The site on this target, a DUF4783 domain-containing protein from Chitinophagaceae, poses a problem of mixed chemistry. Its strands expose aromatic and aliphatic side chains among arginines, glutamates and small hydroxyl groups, so a binder has to cover nonpolar surface while accommodating the polar groups around it. All structures and binding outcomes described here are computed predictions, and none has been measured.

Target sequence: MKIRHIILPLALIFTLASFRYTYTIDEVVSAIKVGDASRMSKYFDNMVDITLKDRSYSYSRSQAEMILRDFFSNSGVKNFKVVHRGNSNESEYCVGSLATGSGEYRTTIFMRVRGDKKFLQELRFETSGN

Starting binder, a 71-residue minibinder: SEEKRELFKEMQKIEAKMEKVMKKIKKKEKDGGDDGDAEEDKKLLKELMKKLDTLVKKLDKVFKEEDEENQ

A model of the two together, with the target as the first chain:
């Protein structure tokens, strides 16, 4: 009986499982840090609620990508700083600050769980008060 | 819905408070301050994190209710 050969495959499985436990919202955060609306669009739901400054609208996937691309380009994204992230059984979220050439924006990212996938439902970029 | 909007606005308010508290903690640690000086700020930060988690649970319920209404 050769138990050593079983241990090697189990170690590989644990490594893969650890990689799969990475939060999907981290992929969205990575994209925001460089202003990559196209990478974010992979995670859009059919309709995404987006708030820019003081205006909030519901957009289709393609509209949301265009709106974010224009926003990131016009504001001049420099960096994104995570303040806090968390999750429930049904959602993942991140709150943070987007630094741009036009100022800082308080940012909320809210993703919902559907089956074994997570989808962006709400994005808020609001001006920081003093 | 109006309820979702209010909950997200509350999350933004809590984020603003958390950012201020985190800056205070960072400043005290940079200036070589006593760990006790930052202890109240660290406690407040944990309370704000718990408030965010509570708001997200409320959002989960609102979205779930909307899903059931639309089906």
């Amino acid at each position: 009986m050769k138990i050593r050969h079983i241990i090697l495959p189990l170690a590989l499985i644990f490594t893969l499982a650890s990689f799969r436990y990475t939060y999907t919202i981290d992929e969205v955060v990575s994209a925001i840090k460089v202003g990559d609306a196209s990478r974010m669009s992979k995670y859009f739901d059919n309709m995404v609620d987006i708030t820019l400054k003081d205006r909030s609208y519901s957009y289709s996937r393609s509209q949301a990508e265009m709106i974010l691309r224009d926003f990131f380009s016009n504001s001049g994204v420099k960096n994104f700083k995570v303040v806090h992230r968390g999750n429930s059984n049904e959602s993942e979220y991140c709150v943070g600050s987007l630094a741009t050439g036009s100022g800082e924006y308080r940012t909320t990212i809210f993703m919902r769980v559907r089956g074994d996938k997570k989808f962006l439902q709400e994005l808020r970029f609001e001006t920081s008060g003093n | 819905s109006e309820e979702k909007r209010e909950l997200f606005k509350e999350m933004q308010k809590i984020e603003a408070k958390m950012e201020k508290v985190m800056k205070k903690i960072k400043k005290k640690e940079k200036d070589g301050g006593d760990d006790g000086d930052a202890e109240e700020d660290k406690k407040l930060l944990k309370e704000l994190m718990k408030k965010l988690d509570t708001l997200v649970k409320k959002l989960d319920k609102v979205f779930k209710e909307e899903d059931e209404e639309n089906q």

The binder starts with two helices against these strands. On helix 1, F8 lies against the target's F110, E122 and R124, M11 meets target Y93, and Q12, E15, A16 and E19 gather around target R106. On helix 2, L52 and V56 cover target Y93, L59 and F63 cover target F110, and D60 hydrogen-bonds to target S88 and S91. Each step mutates the baseline, the best binder so far, and is ranked against it on predicted binding.

Step 1, A16T, ranks lower. The binder's A16 rests against target R106, whereas the threonine variant cannot be placed reliably. A β-branched residue may suit this helical position poorly, but no contacts are available to confirm that.

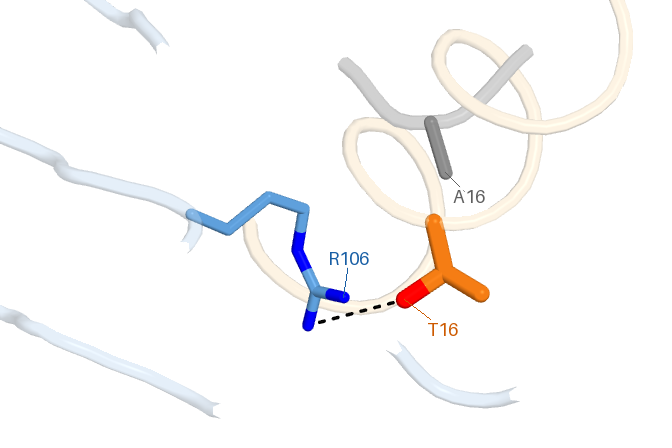
A16T beside target R106, with the old side chain in gray, the new one in orange and target residues in blue. Only one of the repeated predictions is pictured each time, with dashes for its possible hydrogen bonds; the description keeps to bonds found in a majority of the models.

In step 2, Q12T ranks higher and becomes the baseline. Both side chains touch the target's R106 and E126, but the hydrogen bond moves from target T108 to E126. A short hydroxyl side chain plausibly pairs well with that carboxylate, and has less flexibility to lose than glutamine.

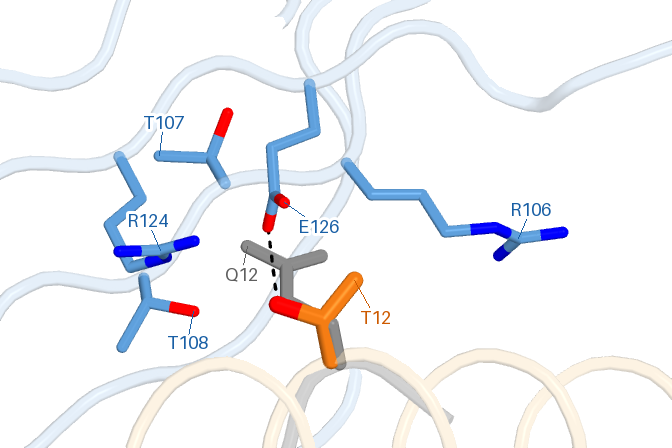
Q12T with target R106, T108, R124 and E126.

Step 3, F8Y+E15V, ranks far lower. Y8 keeps the target's F110 and E122 but loses T108 and R124. E15 has a salt bridge to target R106 and also reaches V83, V95 and G96, while valine retains only V95. The binder's T12 trades its bond to target E126 for one to R124. Either mutation could be behind this rearrangement.

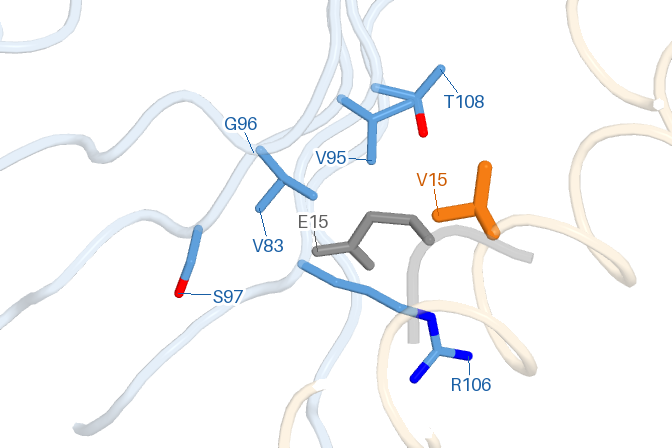
E15V with target V83, V95, G96 and R106.

D60Q, in step 4, also ranks far lower. Glutamine still touches the target's E90 and S91 but lacks the aspartate's hydrogen bonds to S88 and S91. On the other helix, F8 loses target F110 and M11 loses target Y93. The longer side chain appears to fit this serine-rich turn badly enough to disturb distant contacts.

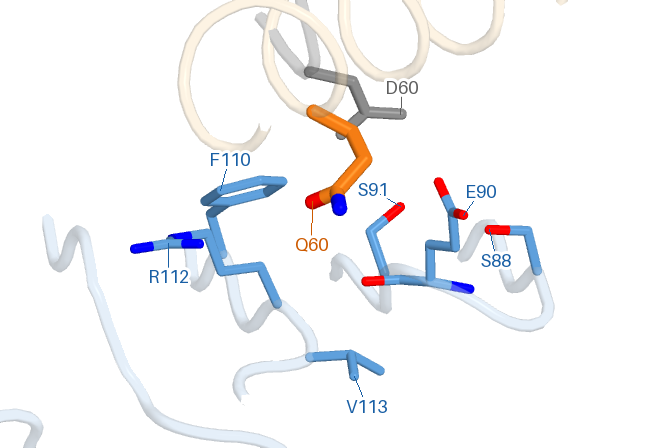
D60Q with target S88, E90 and S91.

Step 5 combines E15L+F63E and ranks far lower, with no dependable model of the complex. Leucine cannot make E15's salt bridge to target R106, and glutamate puts a charge where F63 covers the target's F110, R112 and Q121. Their separate costs are unknown.

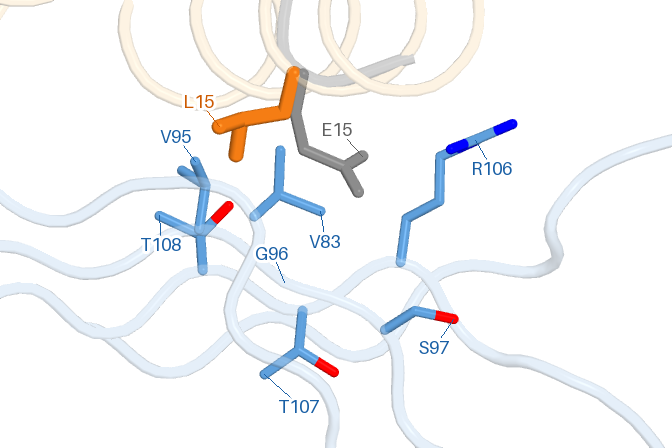
E15L overlaid on the baseline pose, near target V83, V95 and R106.

With F8Y+D53I, step 6 ranks far lower, and the binding mode is again uncertain. Isoleucine cannot keep D53's hydrogen bond to target Y93, and tyrosine adds a hydroxyl to the ring beside target F110. F8Y has now appeared in two large drops, which casts suspicion on it without isolating it.

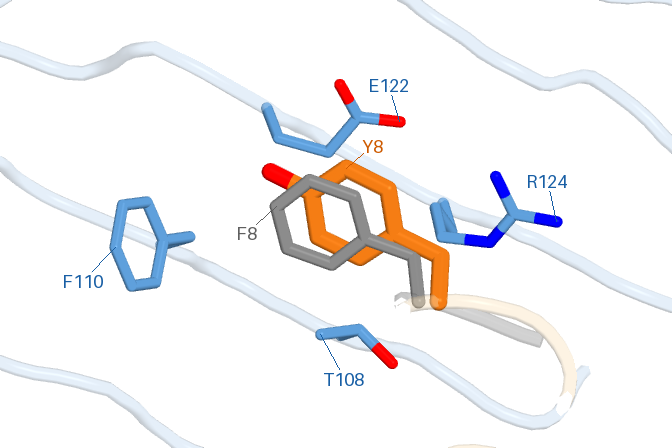
F8Y overlaid on the baseline pose, near target T108, F110, E122 and R124.

Step 7, M11L+F63L, ranks far lower and leaves the placement unresolved. The binder's M11 lies against target Y93, and F63 against target F110, R112 and Q121. Both positions stay hydrophobic, which suggests that the reach of methionine, the flat ring of phenylalanine, or both matter here.

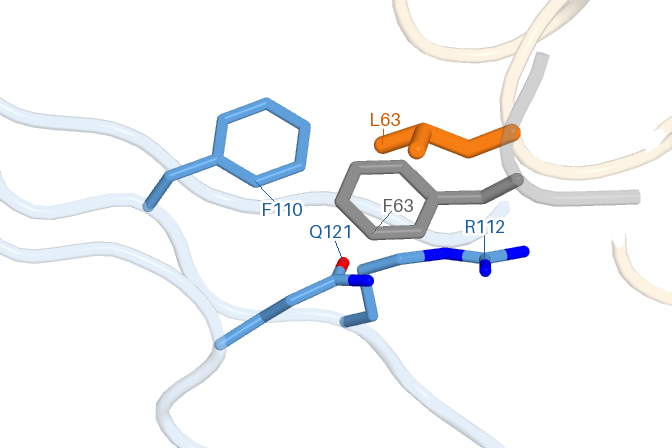
F63L with target F110, R112 and Q121.

In step 8, T12S+K64R ranks higher, and both mutations enter the baseline. Serine keeps the hydrogen bond to target E126 while giving up threonine's nonpolar contacts with R106 and E126. Arginine preserves lysine's salt bridge to target E90. Nearby, the binder's E15 gains a hydrogen bond to target T108 but comes close to the like charge of E126. These contacts do not clearly explain the gain or assign it to either mutation.

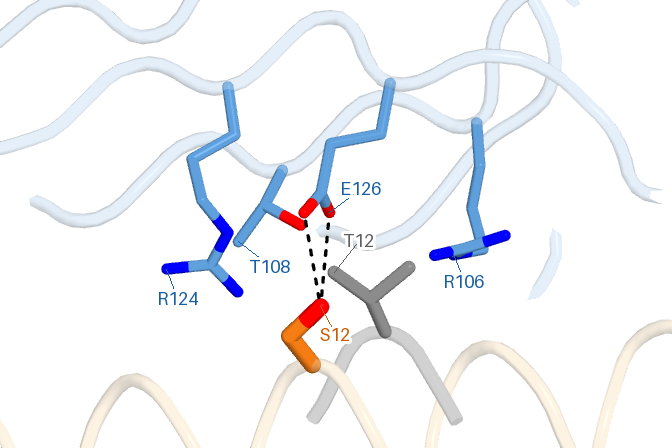
T12S with target R106, T108, R124 and E126.

A16D ranks lower in step 9. Alanine by now only grazes target R106, and aspartate forms a salt bridge with it, but the binder's M11 loses target Y93. An exposed ion pair may return too little to offset that loss, especially with the acidic E15 and E19 close by on the same helix.

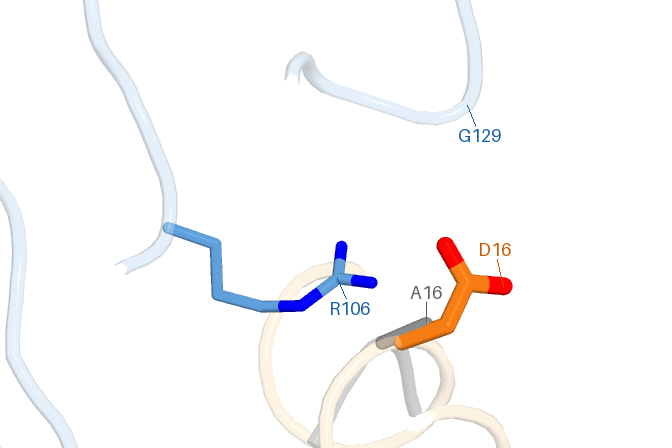
A16D with target R106 and G129.

Step 10, L59M, ranks lower as well. Methionine contacts target F110 just as leucine does, and the binder's M11 gains contact with that ring too. The contacts do not account for the drop, although a more flexible side chain may cost more to hold in place.

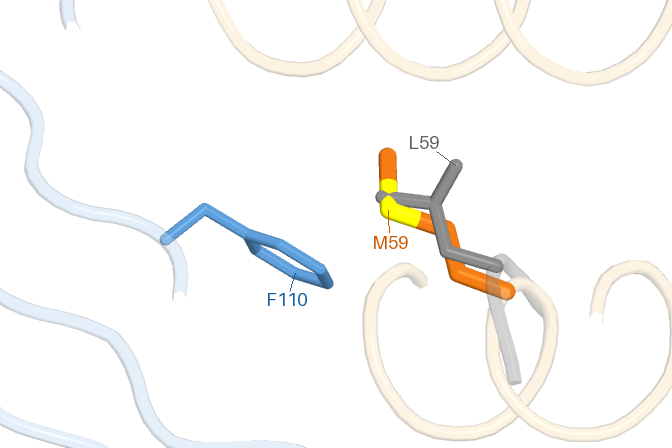
L59M against target F110.

For L59F+D60S, in step 11, the design ranks far lower. F59 reaches target E122 as well as F110, while the binder's F8 loses F110, perhaps displaced by the new ring. S60 keeps the hydrogen bond to target S91 but drops those to S88 and the backbone of E90. M11 also leaves target Y93. Crowding and lost hydrogen bonds are both plausible causes.

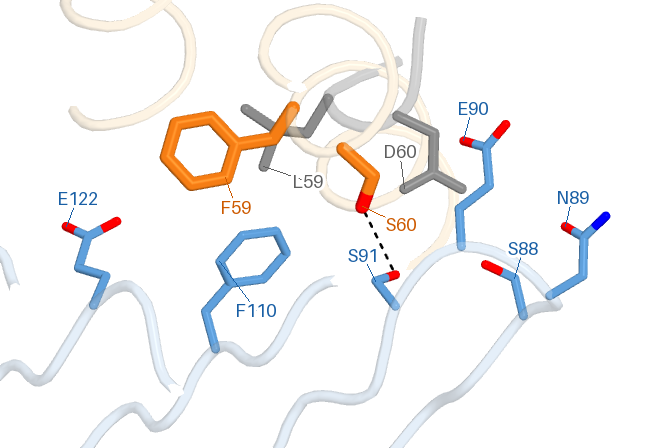
L59F+D60S with target S88, E90, S91, F110 and E122.

Step 12, F8I+E19D+L52I+D53L, ranks far lower and yields no trustworthy docking. It removes the binder's ring beside target F110 and shortens E19, which pairs with target R106 and hydrogen-bonds to S128 and the backbone of G129. It also alters both L52 and D53 at target Y93. No single cause can be picked out.

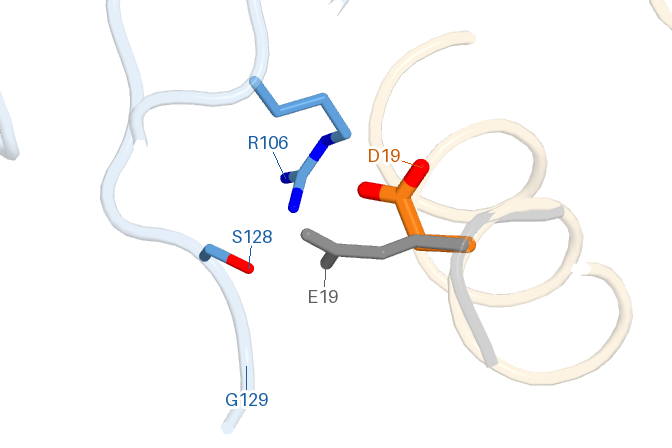
E19D overlaid on the baseline pose, near target R106, S128 and G129.

R5N+A16D ranks lower in step 13. Neither residue at binder position 5 holds a lasting contact with the target. D16 again bridges to target R106 while M11 loses target Y93, echoing the result for A16D alone.

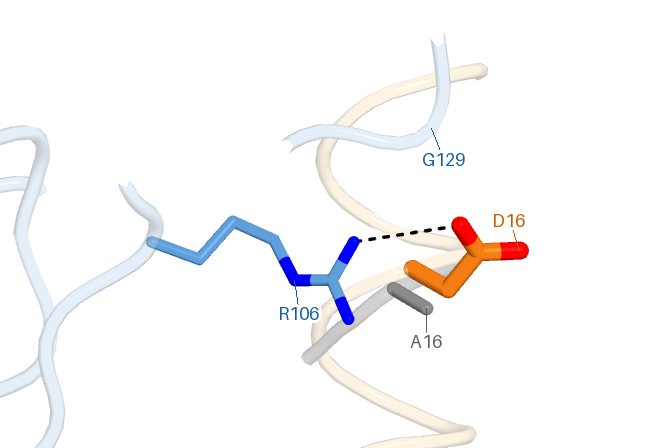
A16D with target R106 and G129.

In step 14, M11E+D60L ranks far lower, and the model settles on no reliable arrangement. Glutamate places a charge where methionine meets target Y93, and leucine offers no side-chain hydrogen bonds to target S88, S91 or the E90 backbone. Either reversal of polarity could be costly.

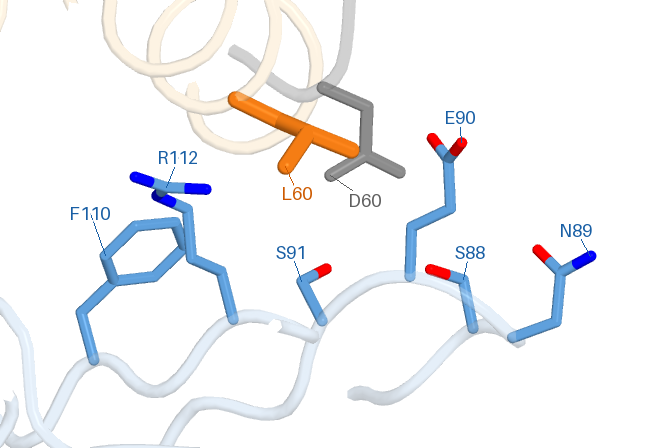
D60L with target S88, N89, E90 and S91.

Step 15, F8N+M11L+L59I+D67L, ranks far lower, also without a credible placement. The mutations reshape the binder's hydrophobic cover over target F110 and Y93 and remove D67's salt bridge to target R112. Their individual effects cannot be separated.

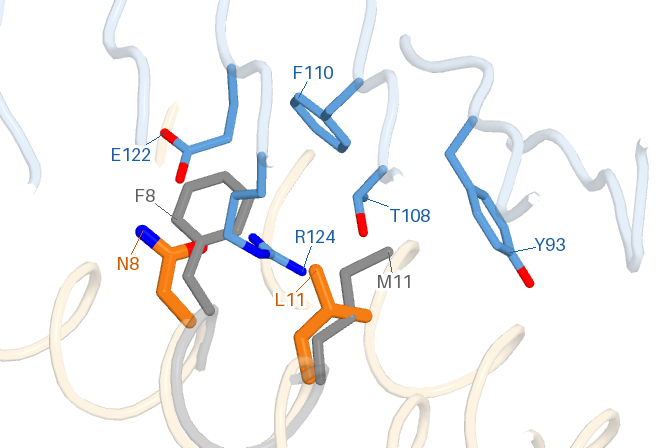
F8N+M11L overlaid on the baseline pose, near target Y93, F110, E122 and R124.

In step 16, R5H+D60N ranks higher and is carried forward. H5 brushes target D49, where arginine had no stable contact. N60 keeps the contact with target E90 and the hydrogen bond to S91, though not the bonds to S88 and the E90 backbone. Asparagine retains aspartate's size without its charge, so it may relieve repulsion from E90. Glutamine, neutral but longer, fared badly here, which suggests that size also counts. A contribution from R5H cannot be excluded.

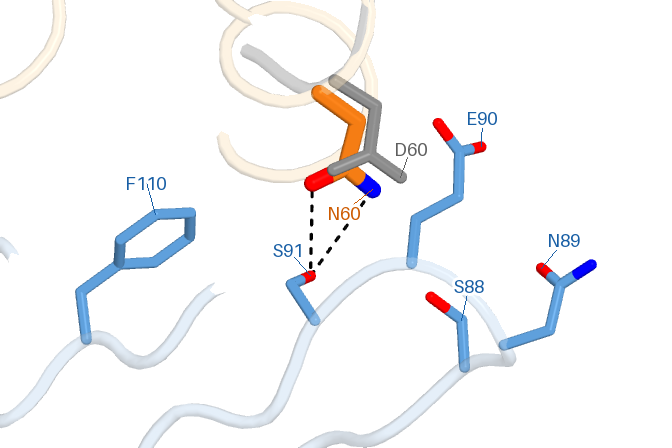
D60N with target S88, E90 and S91.

Step 17, E15G+A16D+A38I+D53E, ranks higher and sets a new baseline. Glycine gives up E15's hydrogen bond to target T108 and lies only loosely near V83, V95 and R106, but it removes the charge next to target E126. The binder's S12 now bonds to T108, and D16 bridges to R106. I38, like the alanine before it, stays clear of the target. E53 only skims target Y93, losing aspartate's hydrogen bonds to Y93 and H84. A16D lowered the ranking while E15 was present, so removing that neighboring acid may make room for it, although no variant tests this pair alone.

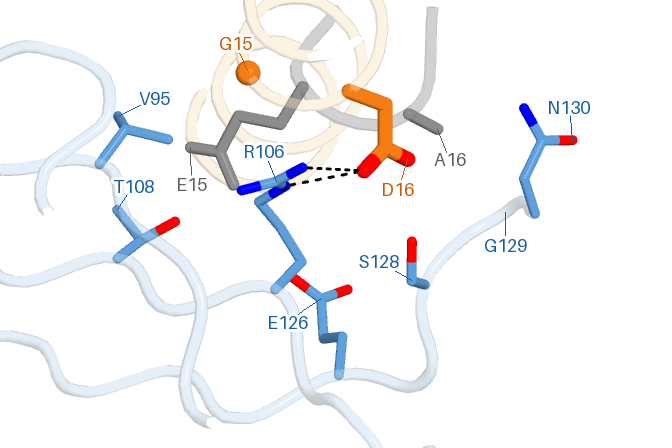
E15G+A16D with target V95, R106, T108 and E126.

I14V+F63Y ranks about level in step 18, and the baseline stands. Binder position 14 has no regular contact before or after. Y63 covers the same target residues as phenylalanine, F110, R112 and Q121, consistent with the ring being the useful feature.

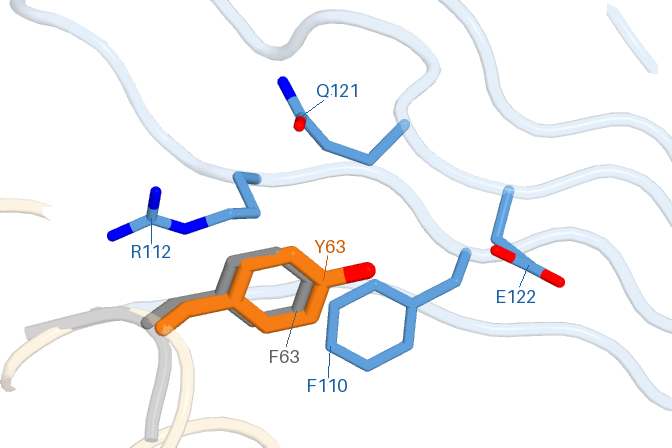
F63Y with target F110, R112 and Q121.

Step 19, K4R, leaves the ranking essentially unchanged and is not retained. Arginine forms a salt bridge with target D49, which lysine does not engage. This peripheral ion pair probably adds little because water competes for both charges.

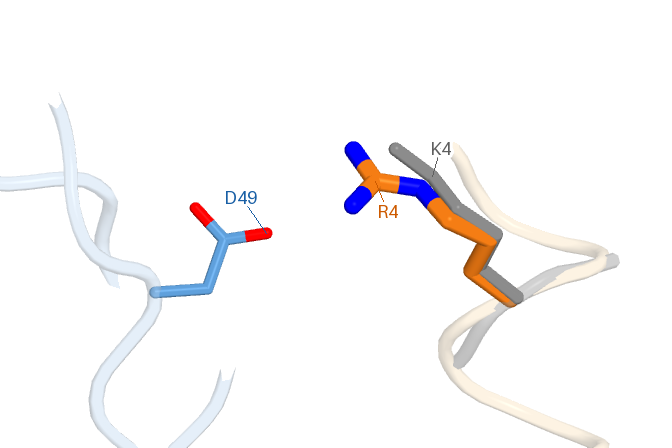
K4R with target D49.

The best design is the one from step 17, which differs from the start by R5H+Q12S+E15G+A16D+A38I+D53E+D60N+K64R. It ranks far higher than the starting binder in predicted binding, and its interface is modelled with confidence.

Final sequence: SEEKHELFKEMSKIGDKMEKVMKKIKKKEKDGGDDGDIEEDKKLLKELMKKLETLVKKLNKVFREEDEENQ

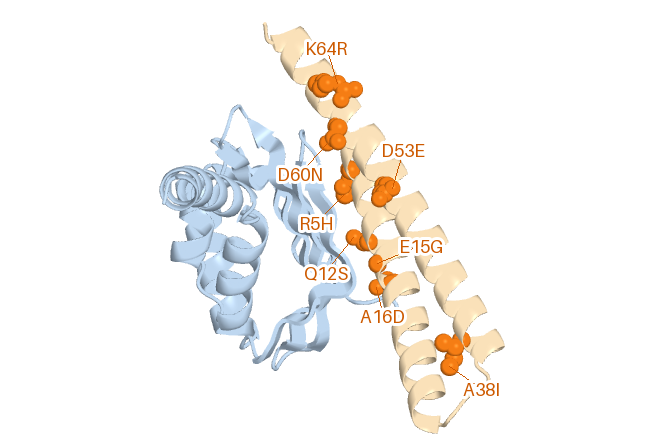
The final complex, with the target in pale blue, the binder in pale orange and side chains that differ from the start as orange spheres.

For this target, the predictions favor a hydrophobic center bordered by closely fitted polar residues. The binder's F8, L59 and F63 cover target F110, while M11, M18, M49, L52 and V56 cover the patch formed by target Y93 and H84. Leucine is preferred to methionine at 59, and an aromatic ring suits 63, where tyrosine appears tolerated. Every variant that replaces F8 or M11 ranks far lower, though always alongside other mutations.

At the border, the predictions favor a small hydroxyl at binder position 12 for target T108 and E126, and a short polar side chain at 60 for target S91, with asparagine in the best design. Acids at 16 and 19 pair with target R106, D67 pairs with target R112, and a basic residue at 64 pairs with target E90. The acid at 16 features in a gain only when glycine replaces E15, among other changes.

The predictions argue against threonine at 16, a longer side chain at 60, and charges in the hydrophobic center, the last seen only in combination. Acids close to target E90 or E126 may also be a liability. An added salt bridge is not enough in itself to improve predicted binding, particularly when contact with the target's aromatic residues is lost along the way.